# Mutating a minibinder against an anti-anti-sigma factor

How can a small helical protein grip a surface where oily side chains lie among charged and polar ones? Burying hydrocarbon is favourable, but a polar group stripped of its water needs a new partner. That is the problem posed by our target, an anti-anti-sigma regulatory factor from Oceanospirillales.

Target sequence: MTSGRVQVAFHQRMHIIRLLGDVRLNLCSTLERYLDDILARPDFDNVIVDLSAADGVDSTTLGQIAKISILCRDRFGIVPTISSPNPGITRILLSMGFDQVFHIVDEPFKDEASFQEWVADSLCEDEAREQVIAAHRVLMSLNEKNKNTFKELVDSLESDRSHS

Starting binder, 63 residues: MNKLVRFVKRFKKKLGSIKFLELFSYMDIVRYMKNKREGAYSVLKDEFGLSDDDINEFFKEID

A model of the two together, with the target as the first chain:
Amino acid sequence: MTSGRVQVAFHQRMHIIRLLGDVRLNLCSTLERYLDDILARPDFDNVIVDLSAADGVDSTTLGQIAKISILCRDRFGIVPTISSPNPGITRILLSMGFDQVFHIVDEPFKDEASFQEWVADSLCEDEAREQVIAAHRVLMSLNEKNKNTFKELVDSLESDRSHS
Amino acid sequence: MNKLVRFVKRFKKKLGSIKFLELFSYMDIVRYMKNKREGAYSVLKDEFGLSDDDINEFFKEID
């Protein structure tokens, strides 16, 4: 089992985020930091989400990845790219409508960018629950199929939050 | 989905809150996997600590 890791680079006017191994909920605080990093360096041409070294995903991390596209569209008027050479992962992306909000390519990212490793921060229970809820609401916003699929899950988690 | 949500909630105390949320997020993906049992079995056992009986019940609930 490979723990999820995040590497980032800025190279040839591209923001690049590489997600490695088991890309799970524990990376969500790091993905939120990446949104801030894009906003802090607005002079760029594209954003690349590199999944070529990803072994697996979960729905919460996919919702966080979708936030990258929403940010790019709303603030910069661009559509980012996902590199997804693993057909199992690509099947999941297409099932959730990611082709509507990303350019998905099957070529692995090969440029020699200077990547930095970002360390995932731990989340407390309340932070993690809110990240899961928010990520699923993003997935629900992509299309009606997702909205119907995830509504009950979100409702369940929201009812748990009112009191401990 | 209602049955699956109820099933996964049973593991909240066993797993703790963070791992429970991870399992919740992972179960959404399993239904889109081509070879669900082959692809997800080791994750459920090794990452989430589910017993063989729990894993068999999990696959029963997603079908």
């Amino acid at each position: 089992m490979t723990s999820g890791r995040v590497q980032v680079a800025f190279h040839q006017r591209m923001h690049i985020i590489r997600l490695l191994g088991d890309v799970r909920l524990n990376l969500c605080s790091t993905l939120e930091r990446y949104l801030d990093d894009i906003l802090a360096r607005p002079d760029f041409d594209n954003v690349i989400v590199d999944l070529s070294a990803a072994d697996g995903v979960d729905s919460t991390t996919l919702g966080q990845i979708a936030k990258i596209s929403i940010l790019c569209r709303d603030r910069f008027g661009i559509v980012p790219t996902i590199s997804s050479p693993n057909p199992g992962i690509t099947r999941i992306l297409l099932s959730m409508g990611f082709d509507q909000v990303f350019h998905i390519v099957d070529e692995p990212f090969k440029d020699e960018a200077s990547f930095q490793e970002w360390v995932a921060d731990s989340l407390c229970e309340d932070e993690a629950r809110e990240q899961v809820i928010a990520a699923h609401r993003v997935l629900m916003s992509l299309n009606e199929k997702n909205k119907n699929t995830f509504k009950e899950l979100v409702d369940s988690l929201e009812s748990d939050r009112s009191h401990s | 989905m209602n049955k699956l949500v109820r099933f996964v909630k049973r593991f909240k105390k066993k797993l703790g809150s963070i791992k429970f949320l991870e399992l919740f997020s992972y179960m959404d993906i399993v239904r889109y996997m081509k070879n669900k049992r082959e692809g997800a079995y080791s994750v459920l056992k090794d990452e989430f600590g589910l017993s063989d009986d729990d894993i068999n019940e999990f696959f029963k609930e997603i079908d």

The binder's second helix makes most of the contacts, with the first and third at the edges. Each candidate is built from and compared with the best so far, called the working design. Every structure and every gain, loss or tie here is a computational estimate, not a measurement.

## Ser17Glu + Ile18Phe

Does Ser17Glu + Ile18Phe reduce the binder's predicted hold on the target?

Result: No, the modelled hold becomes firmer, and this becomes the working design.

In helix 2, Ser17 hydrogen-bonds to target Glu125, whereas Glu17 forms a salt bridge with target Arg129. Ile18 only grazes the surface, but Phe18 lies against target Leu25, Asn26, Glu125 and Ala128. Charge pairing and fuller packing could both contribute.

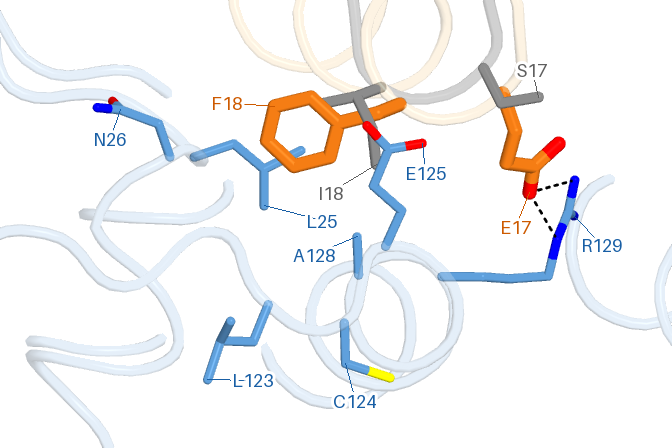
Ser17Glu + Ile18Phe near target Leu25, Glu125, Ala128 and Arg129, with old side chains gray, new ones orange and target residues blue. Each close-up shows one of several predicted models, with close polar atoms joined by dashes; the text counts only contacts that most of the models share.

## Phe18Tyr + Phe20Gln

Should Phe18Tyr + Phe20Gln be expected to bind worse than the working design?

Result: Yes, it is predicted to be far worse, with no reliable pose.

Tyrosine adds a hydroxyl to the newly packed ring. Glutamine replaces a ring that just brushes target Leu157 and may also support the binder's fold. Without a pose, either explanation remains a guess.

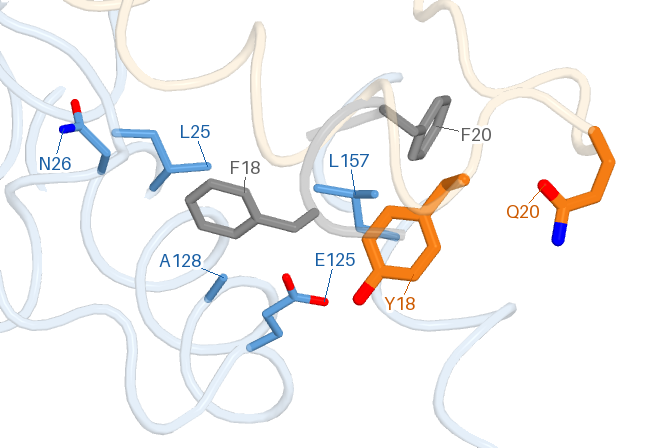
Phe18Tyr + Phe20Gln overlaid on the earlier pose, near target Leu25, Ala128 and Leu157.

## Phe24Pro + Asp28His

If we make Phe24Pro + Asp28His, do we lose predicted affinity?

Result: Yes, computed affinity falls sharply, and the binder's placement is uncertain.

Phe24 rests on target Leu153 and Leu157, while Asp28 hydrogen-bonds to target Ser59 and His136. Proline, lacking a backbone NH, may distort helix 2 at this point, and histidine may be too bulky.

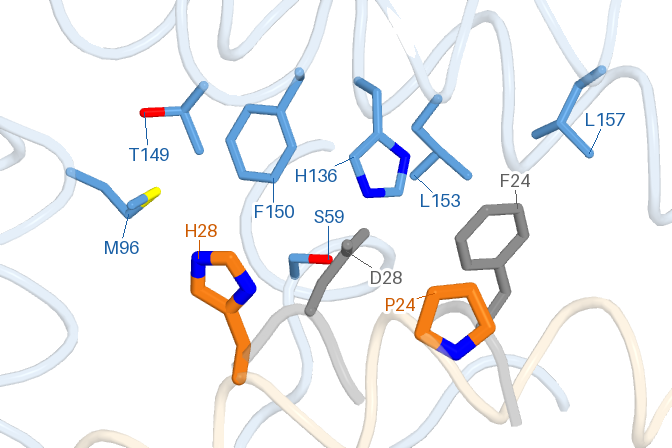
Phe24Pro + Asp28His near target Ser59, His136, Leu153 and Leu157.

## Asp28Phe + Tyr32Asn

Is Asp28Phe + Tyr32Asn neutral for predicted binding?

Result: No, the model finds it detrimental.

Phe28 trades aspartate's hydrogen bonds for packing on target Thr149, Phe150 and Leu153. Tyr32 spans target Ser95, Met96, Lys145, Thr149 and Phe150 and hydrogen-bonds to Asn146. The shorter Asn32 keeps only Ser95, adding a backbone hydrogen bond with target Arg91. The new ring apparently cannot repay these losses.

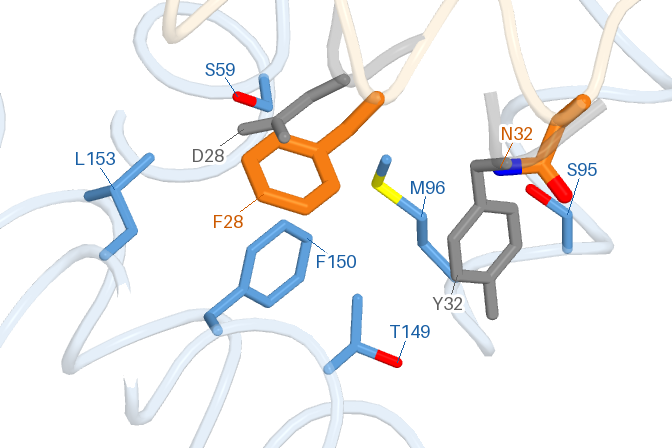
Asp28Phe + Tyr32Asn near target Ser95, Met96 and Phe150, with the old binder overlaid on the new pose.

## Phe24Asp + Asp28Ala

How does Phe24Asp + Asp28Ala affect the modelled bound state?

Result: It is predicted to be greatly destabilised, and no dependable pose emerges.

Asp24 would bring a charge beside target Leu153 and Leu157, which cannot compensate for its lost water. Ala28 also gives up side-chain hydrogen bonding, though the misplaced charge seems the likelier problem.

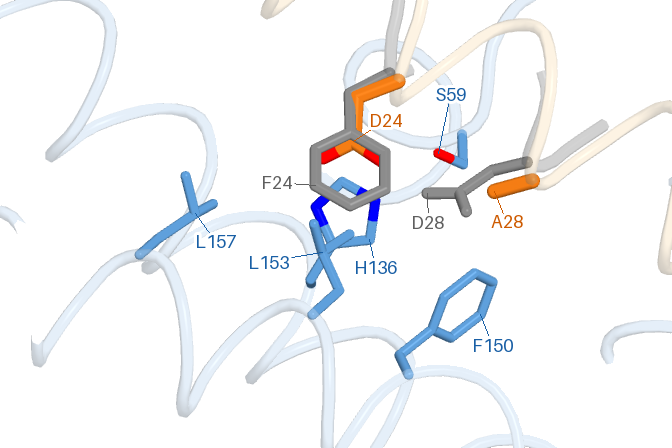
Phe24Asp + Asp28Ala near target Ser59, His136, Leu153 and Leu157.

## Leu21Asn + Val43Ala

Does Leu21Asn + Val43Ala loosen the predicted grip?

Result: Yes, the computed grip is far weaker, with no convincing complex.

Leu21 nestles among target Ala128, Arg129, Val132 and Leu157, largely hydrocarbon surroundings that probably suit an amide poorly. In helix 3, alanine also trims Val43, which touches target Met1.

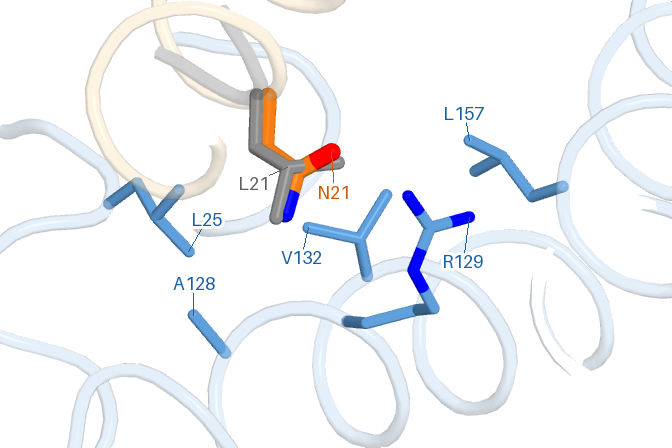
Leu21Asn overlaid on the earlier pose, near target Ala128, Arg129, Val132 and Leu157.

## Val5Ile + Ser25Thr

Is Val5Ile + Ser25Thr expected to bind worse than the working design?

Result: Yes, far worse in the prediction.

Thr25 keeps serine's backbone hydrogen bonds with target Ser59, but swaps a hydrogen bond to Thr60 for one to Asp58 and meets Val132 and His136. In helix 1, Ile5 stays on target Glu152 while shifting from Leu153 to Ser156. Threonine's methyl may crowd a tight spot, but these contacts hardly explain so large a drop.

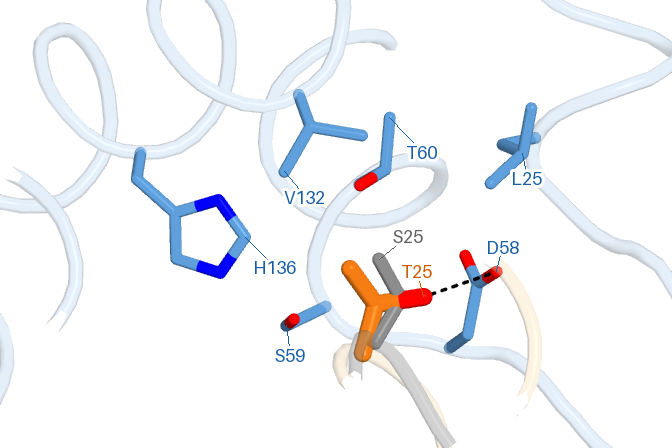
Ser25Thr near target Asp58, Ser59, Thr60, Val132 and His136.

## Phe18Trp + Ser25Arg

Does making Phe18Trp + Ser25Arg cost predicted affinity?

Result: Yes, modelled affinity drops steeply, and the pose cannot be trusted.

Both side chains grow. Ser25 sits so close to the target's Asp58 and Ser59 loop that arginine probably lacks room, despite its complementary charge. Tryptophan may likewise overfill the site of Phe18.

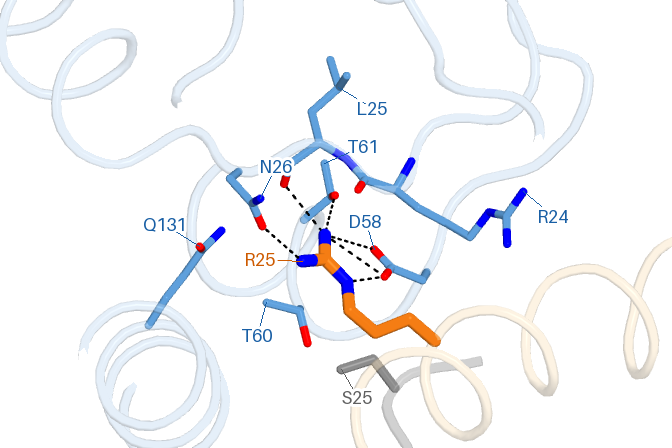
Ser25Arg near target Arg24, Leu25, Asp58 and Thr60.

## Tyr26Asn + Ile29Lys

Is Tyr26Asn + Ile29Lys a neutral change in the model?

Result: No, it is predicted to be very harmful, leaving no credible pose.

Tyr26 only skims target Arg24 and Asp58, but Ile29 packs against target Asp58, Ser59 and Ile92. Lysine there plausibly buries a charge where compact hydrocarbon fits better.

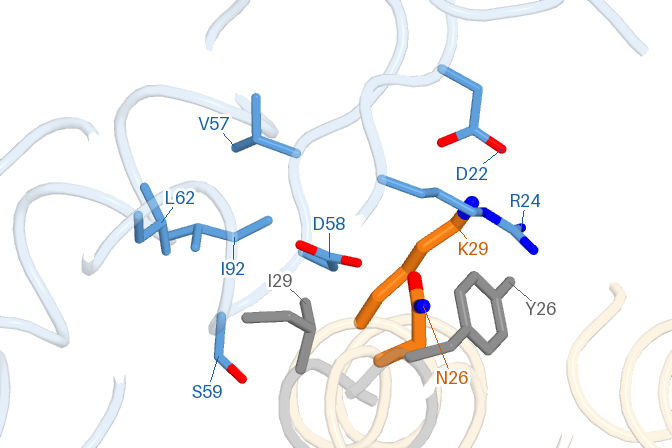
Tyr26Asn + Ile29Lys near target Arg24, Asp58, Ser59 and Ile92.

## Glu47Thr + Phe48Glu

What does Glu47Thr + Phe48Glu do to the predicted bound state?

Result: The computed complex is severely destabilised, with no well-defined arrangement.

Threonine removes the salt bridge between Glu47, in helix 3, and target Arg24. Phe48 has little contact with that arginine, so any harm from replacing it may arise within the binder's own fold.

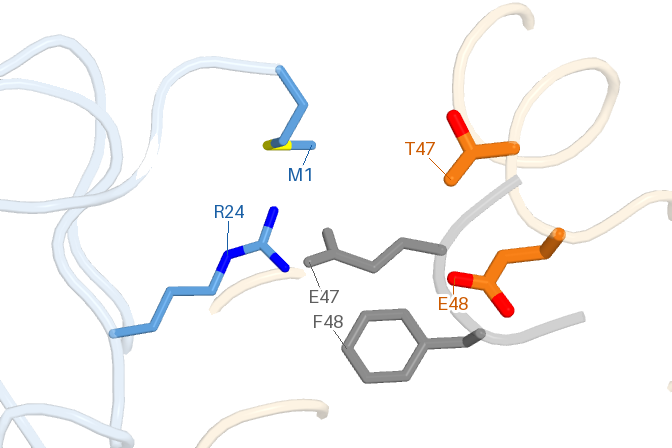
Glu47Thr + Phe48Glu overlaid on the earlier pose, near target Met1 and Arg24.

## Glu22Arg + Tyr32Phe

Does Glu22Arg + Tyr32Phe reduce the modelled hold?

Result: Yes, the predicted hold is reduced.

Binder Arg22 keeps glutamate's contact with target Leu25 and pairs with target Asp22, but also approaches the positive target Arg24. Phe32 preserves tyrosine's packing yet loses the hydrogen bond to target Asn146. Repulsion, the missing hydroxyl or both could be responsible.

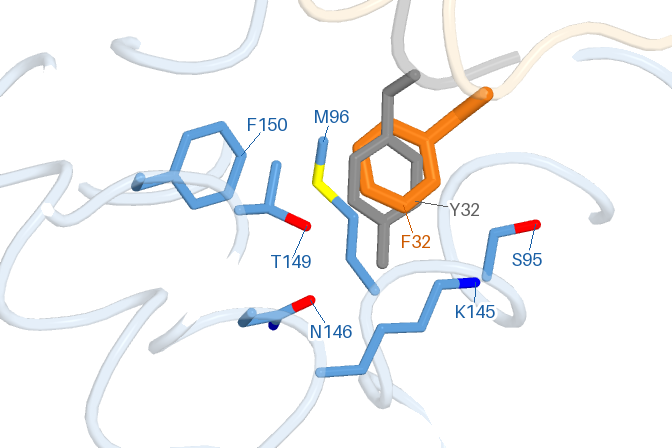
Tyr32Phe near target Met96, Asn146, Thr149 and Phe150.

## Asn2Lys + Lys9Asn

Should we expect Asn2Lys + Lys9Asn to bind worse than the working design?

Result: No, predicted binding is about the same, and the working design stays.

Near the binder's N-terminus, Lys2 loses asparagine's backbone hydrogen bond with target Glu152. Asn9 gives up lysine's hydrogen bond to target Ser156 and salt bridge with Asp160. These edge contacts may be worth little, or new packing by binder Met1, Val5 and Phe18 may offset them.

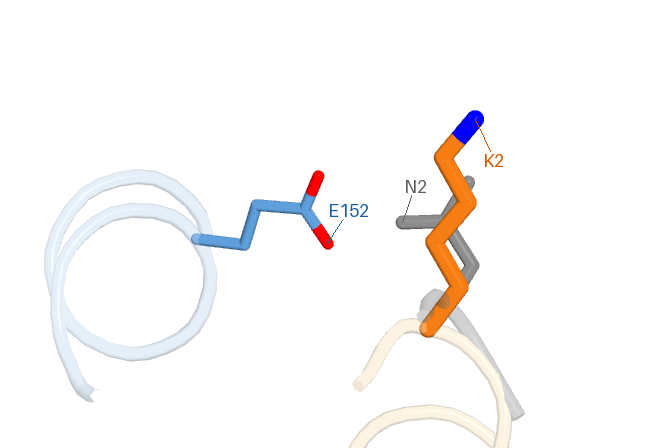
Asn2Lys beside target Glu152.

## Lys12Phe + Ile29Asp

If we make Lys12Phe + Ile29Asp, does computed affinity suffer?

Result: Yes, predicted affinity falls a long way, and the binder finds no reliable placement.

Phe12 removes a salt bridge from helix 1 to target Asp160, along with a like-charge approach to Arg129. Asp29 would put a carboxylate by target Ile92 and Asp58. Together with the lysine candidate, this suggests that position 29 dislikes either charge.

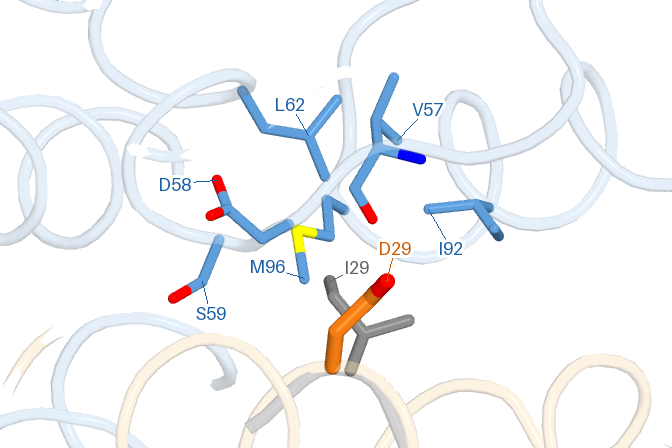
Ile29Asp overlaid on the earlier pose, near target Asp58, Ser59 and Ile92.

## Glu17Gln + Glu47Arg

Is Glu17Gln + Glu47Arg neutral as far as modelled binding goes?

Result: No, it is predicted to be detrimental.

Gln17 touches target Glu125 but loses the salt bridge with Arg129. Arg47 pairs with target Asp22 while crowding Arg24, glutamate's former partner. As with binder Arg22, reaching that aspartate brings a like charge close, which may cancel the benefit.

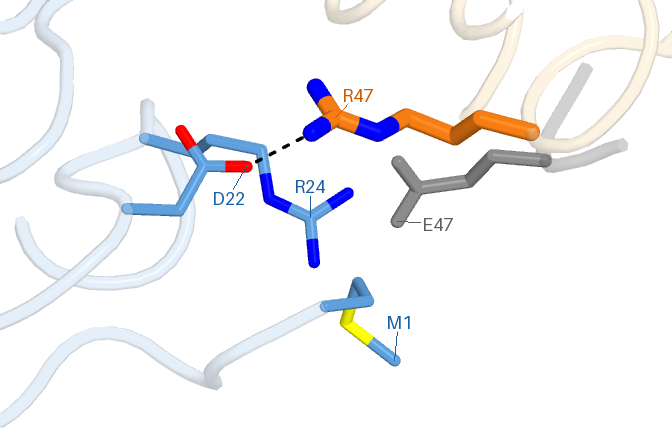
Glu47Arg near target Met1, Asp22 and Arg24.

## Lys9Gln + Val43Trp

How would you describe the predicted effect of Lys9Gln + Val43Trp on the bound state?

Result: The modelled bound state is strongly destabilised.

Gln9 keeps the hydrogen bond to target Ser156 but loses the salt bridge with Asp160. Trp43 packs on target Arg24, whereas valine touches Met1. Since the Asn9 candidate loses that bridge without evident cost, suspicion falls on tryptophan's bulk, though the contacts do not show why.

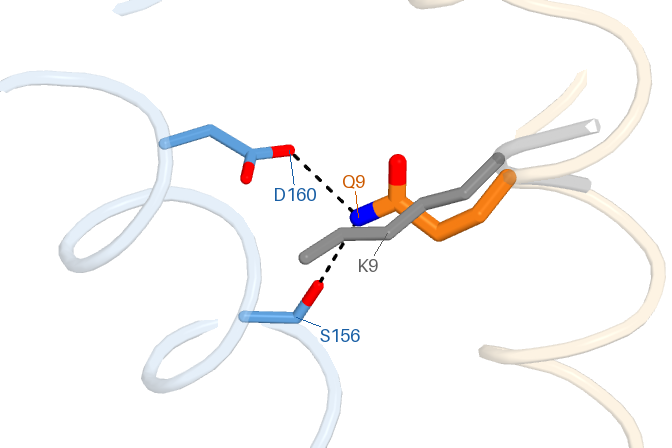
Lys9Gln near target Ser156 and Asp160.

## Phe24Ala + Asn35Asp

Does Phe24Ala + Asn35Asp weaken the predicted hold?

Result: No, the computed hold becomes firmer, and this becomes the working design.

Ala24 gives up the ring's packing on target Leu153 and Leu157, only brushing Leu153. Neither residue at position 35, in helix 3, makes lasting target contact, though binder Tyr32 now reaches target Ile92. The contacts do not readily explain the gain. Perhaps alanine, uncharged and helix-friendly unlike aspartate or proline, lets helix 2 settle better.

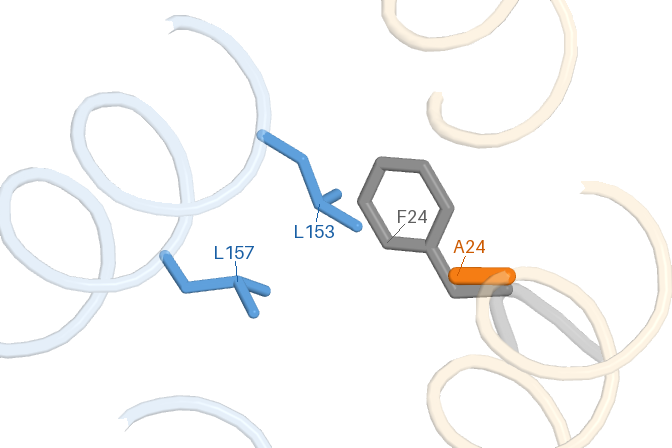
Phe24Ala near target Leu153 and Leu157.

## Asp28Pro + Arg31Phe

Is Asp28Pro + Arg31Phe expected to bind worse than the working design?

Result: No, it is predicted to bind better, and it becomes the working design.

Pro28 loses aspartate's hydrogen bonds to target Ser59 and His136 but still packs on Ser59 and Phe150. Phe31 reaches target Thr149, whereas arginine has no stable contact. Proline may fill this space without burying a charge, and the helix may tolerate it better this near its end. The new phenylalanine could equally account for the gain.

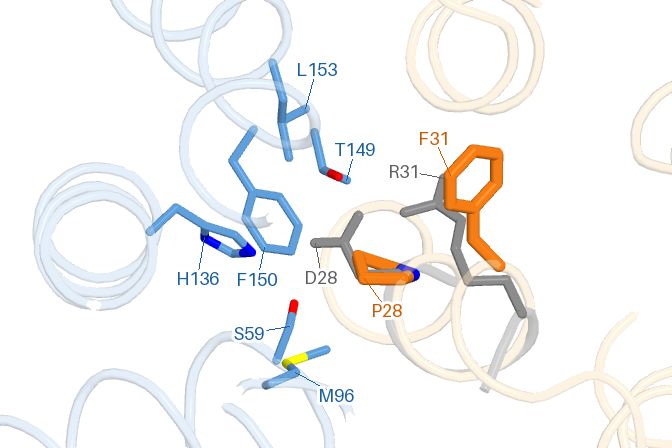
Asp28Pro + Arg31Phe near target Ser59, His136, Thr149 and Phe150.

## Ile29Val + Tyr32Phe

If we make Ile29Val + Tyr32Phe, do we lose modelled affinity?

Result: Yes, predicted affinity falls, so the working design stays.

The shorter Val29 keeps target Ile92 but loses Asp58. Phe32 loses tyrosine's hydrogen bonds to target Asn146 and Thr149, retaining only packing on Thr149, and binder Phe31 loses its contact there. Both Phe32 candidates fare worse, suggesting that the hydroxyl matters, although neither isolates it.

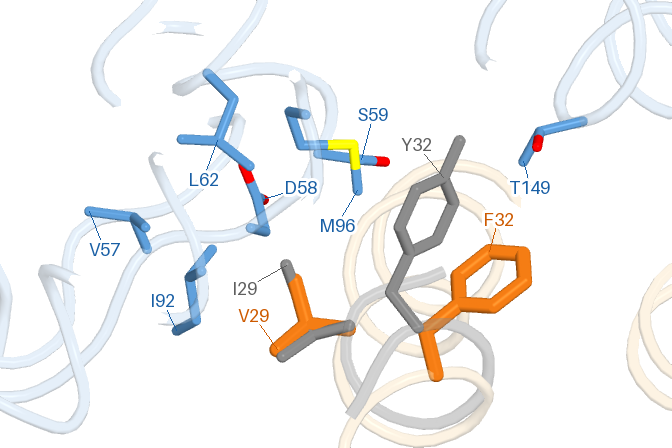
Ile29Val + Tyr32Phe near target Asp58, Ile92, Met96 and Thr149.

## What the predictions favor

The best design carries Ser17Glu + Ile18Phe + Phe24Ala + Asp28Pro + Arg31Phe + Asn35Asp. It is predicted to bind far better than the starting binder, with a confidently modelled interface in which Asp35 now pairs with target Arg91.

Final sequence: MNKLVRFVKRFKKKLGEFKFLELASYMPIVFYMKDKREGAYSVLKDEFGLSDDDINEFFKEID

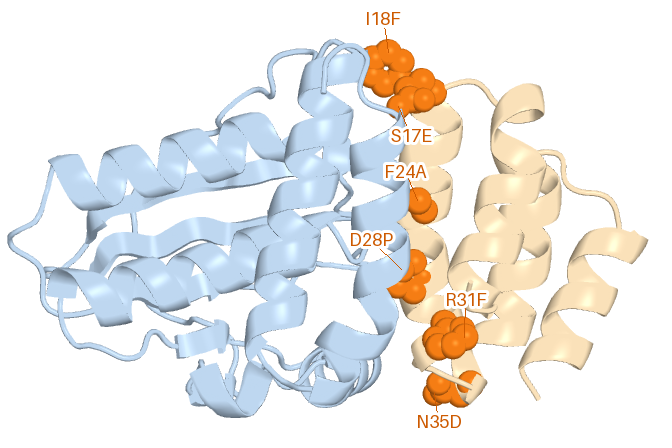
The final complex, with the target pale blue, the binder pale orange and side chains that differ from the start as orange spheres.

Because the mutations come in pairs, preferences at single positions are inferences. Helix 2 carries the interface, and the predictions favor nonpolar side chains along it: Phe18 against target Glu125 and Ala128, Leu21 against Val132, and Ile29 against Ile92. They favor compact residues in between, with Ala24 near target Leu153, Ser25 at the loop around Ser59, and Pro28 on Phe150. Further along, Phe31 meets target Thr149, and Tyr32 supplies both broad packing and hydrogen bonds.

At the edges, the predictions favor acidic residues facing the target's arginines: Glu17 for Arg129, Glu47 for Arg24 and possibly Asp35 for Arg91. Binder positions 2 and 9 appear more forgiving.

They argue against charge at binder position 29, aspartate or proline at 24, a polar residue at 21, extra bulk at 18, 25 or 43, loss of the Tyr32 hydroxyl, and positive charge beside target Arg24.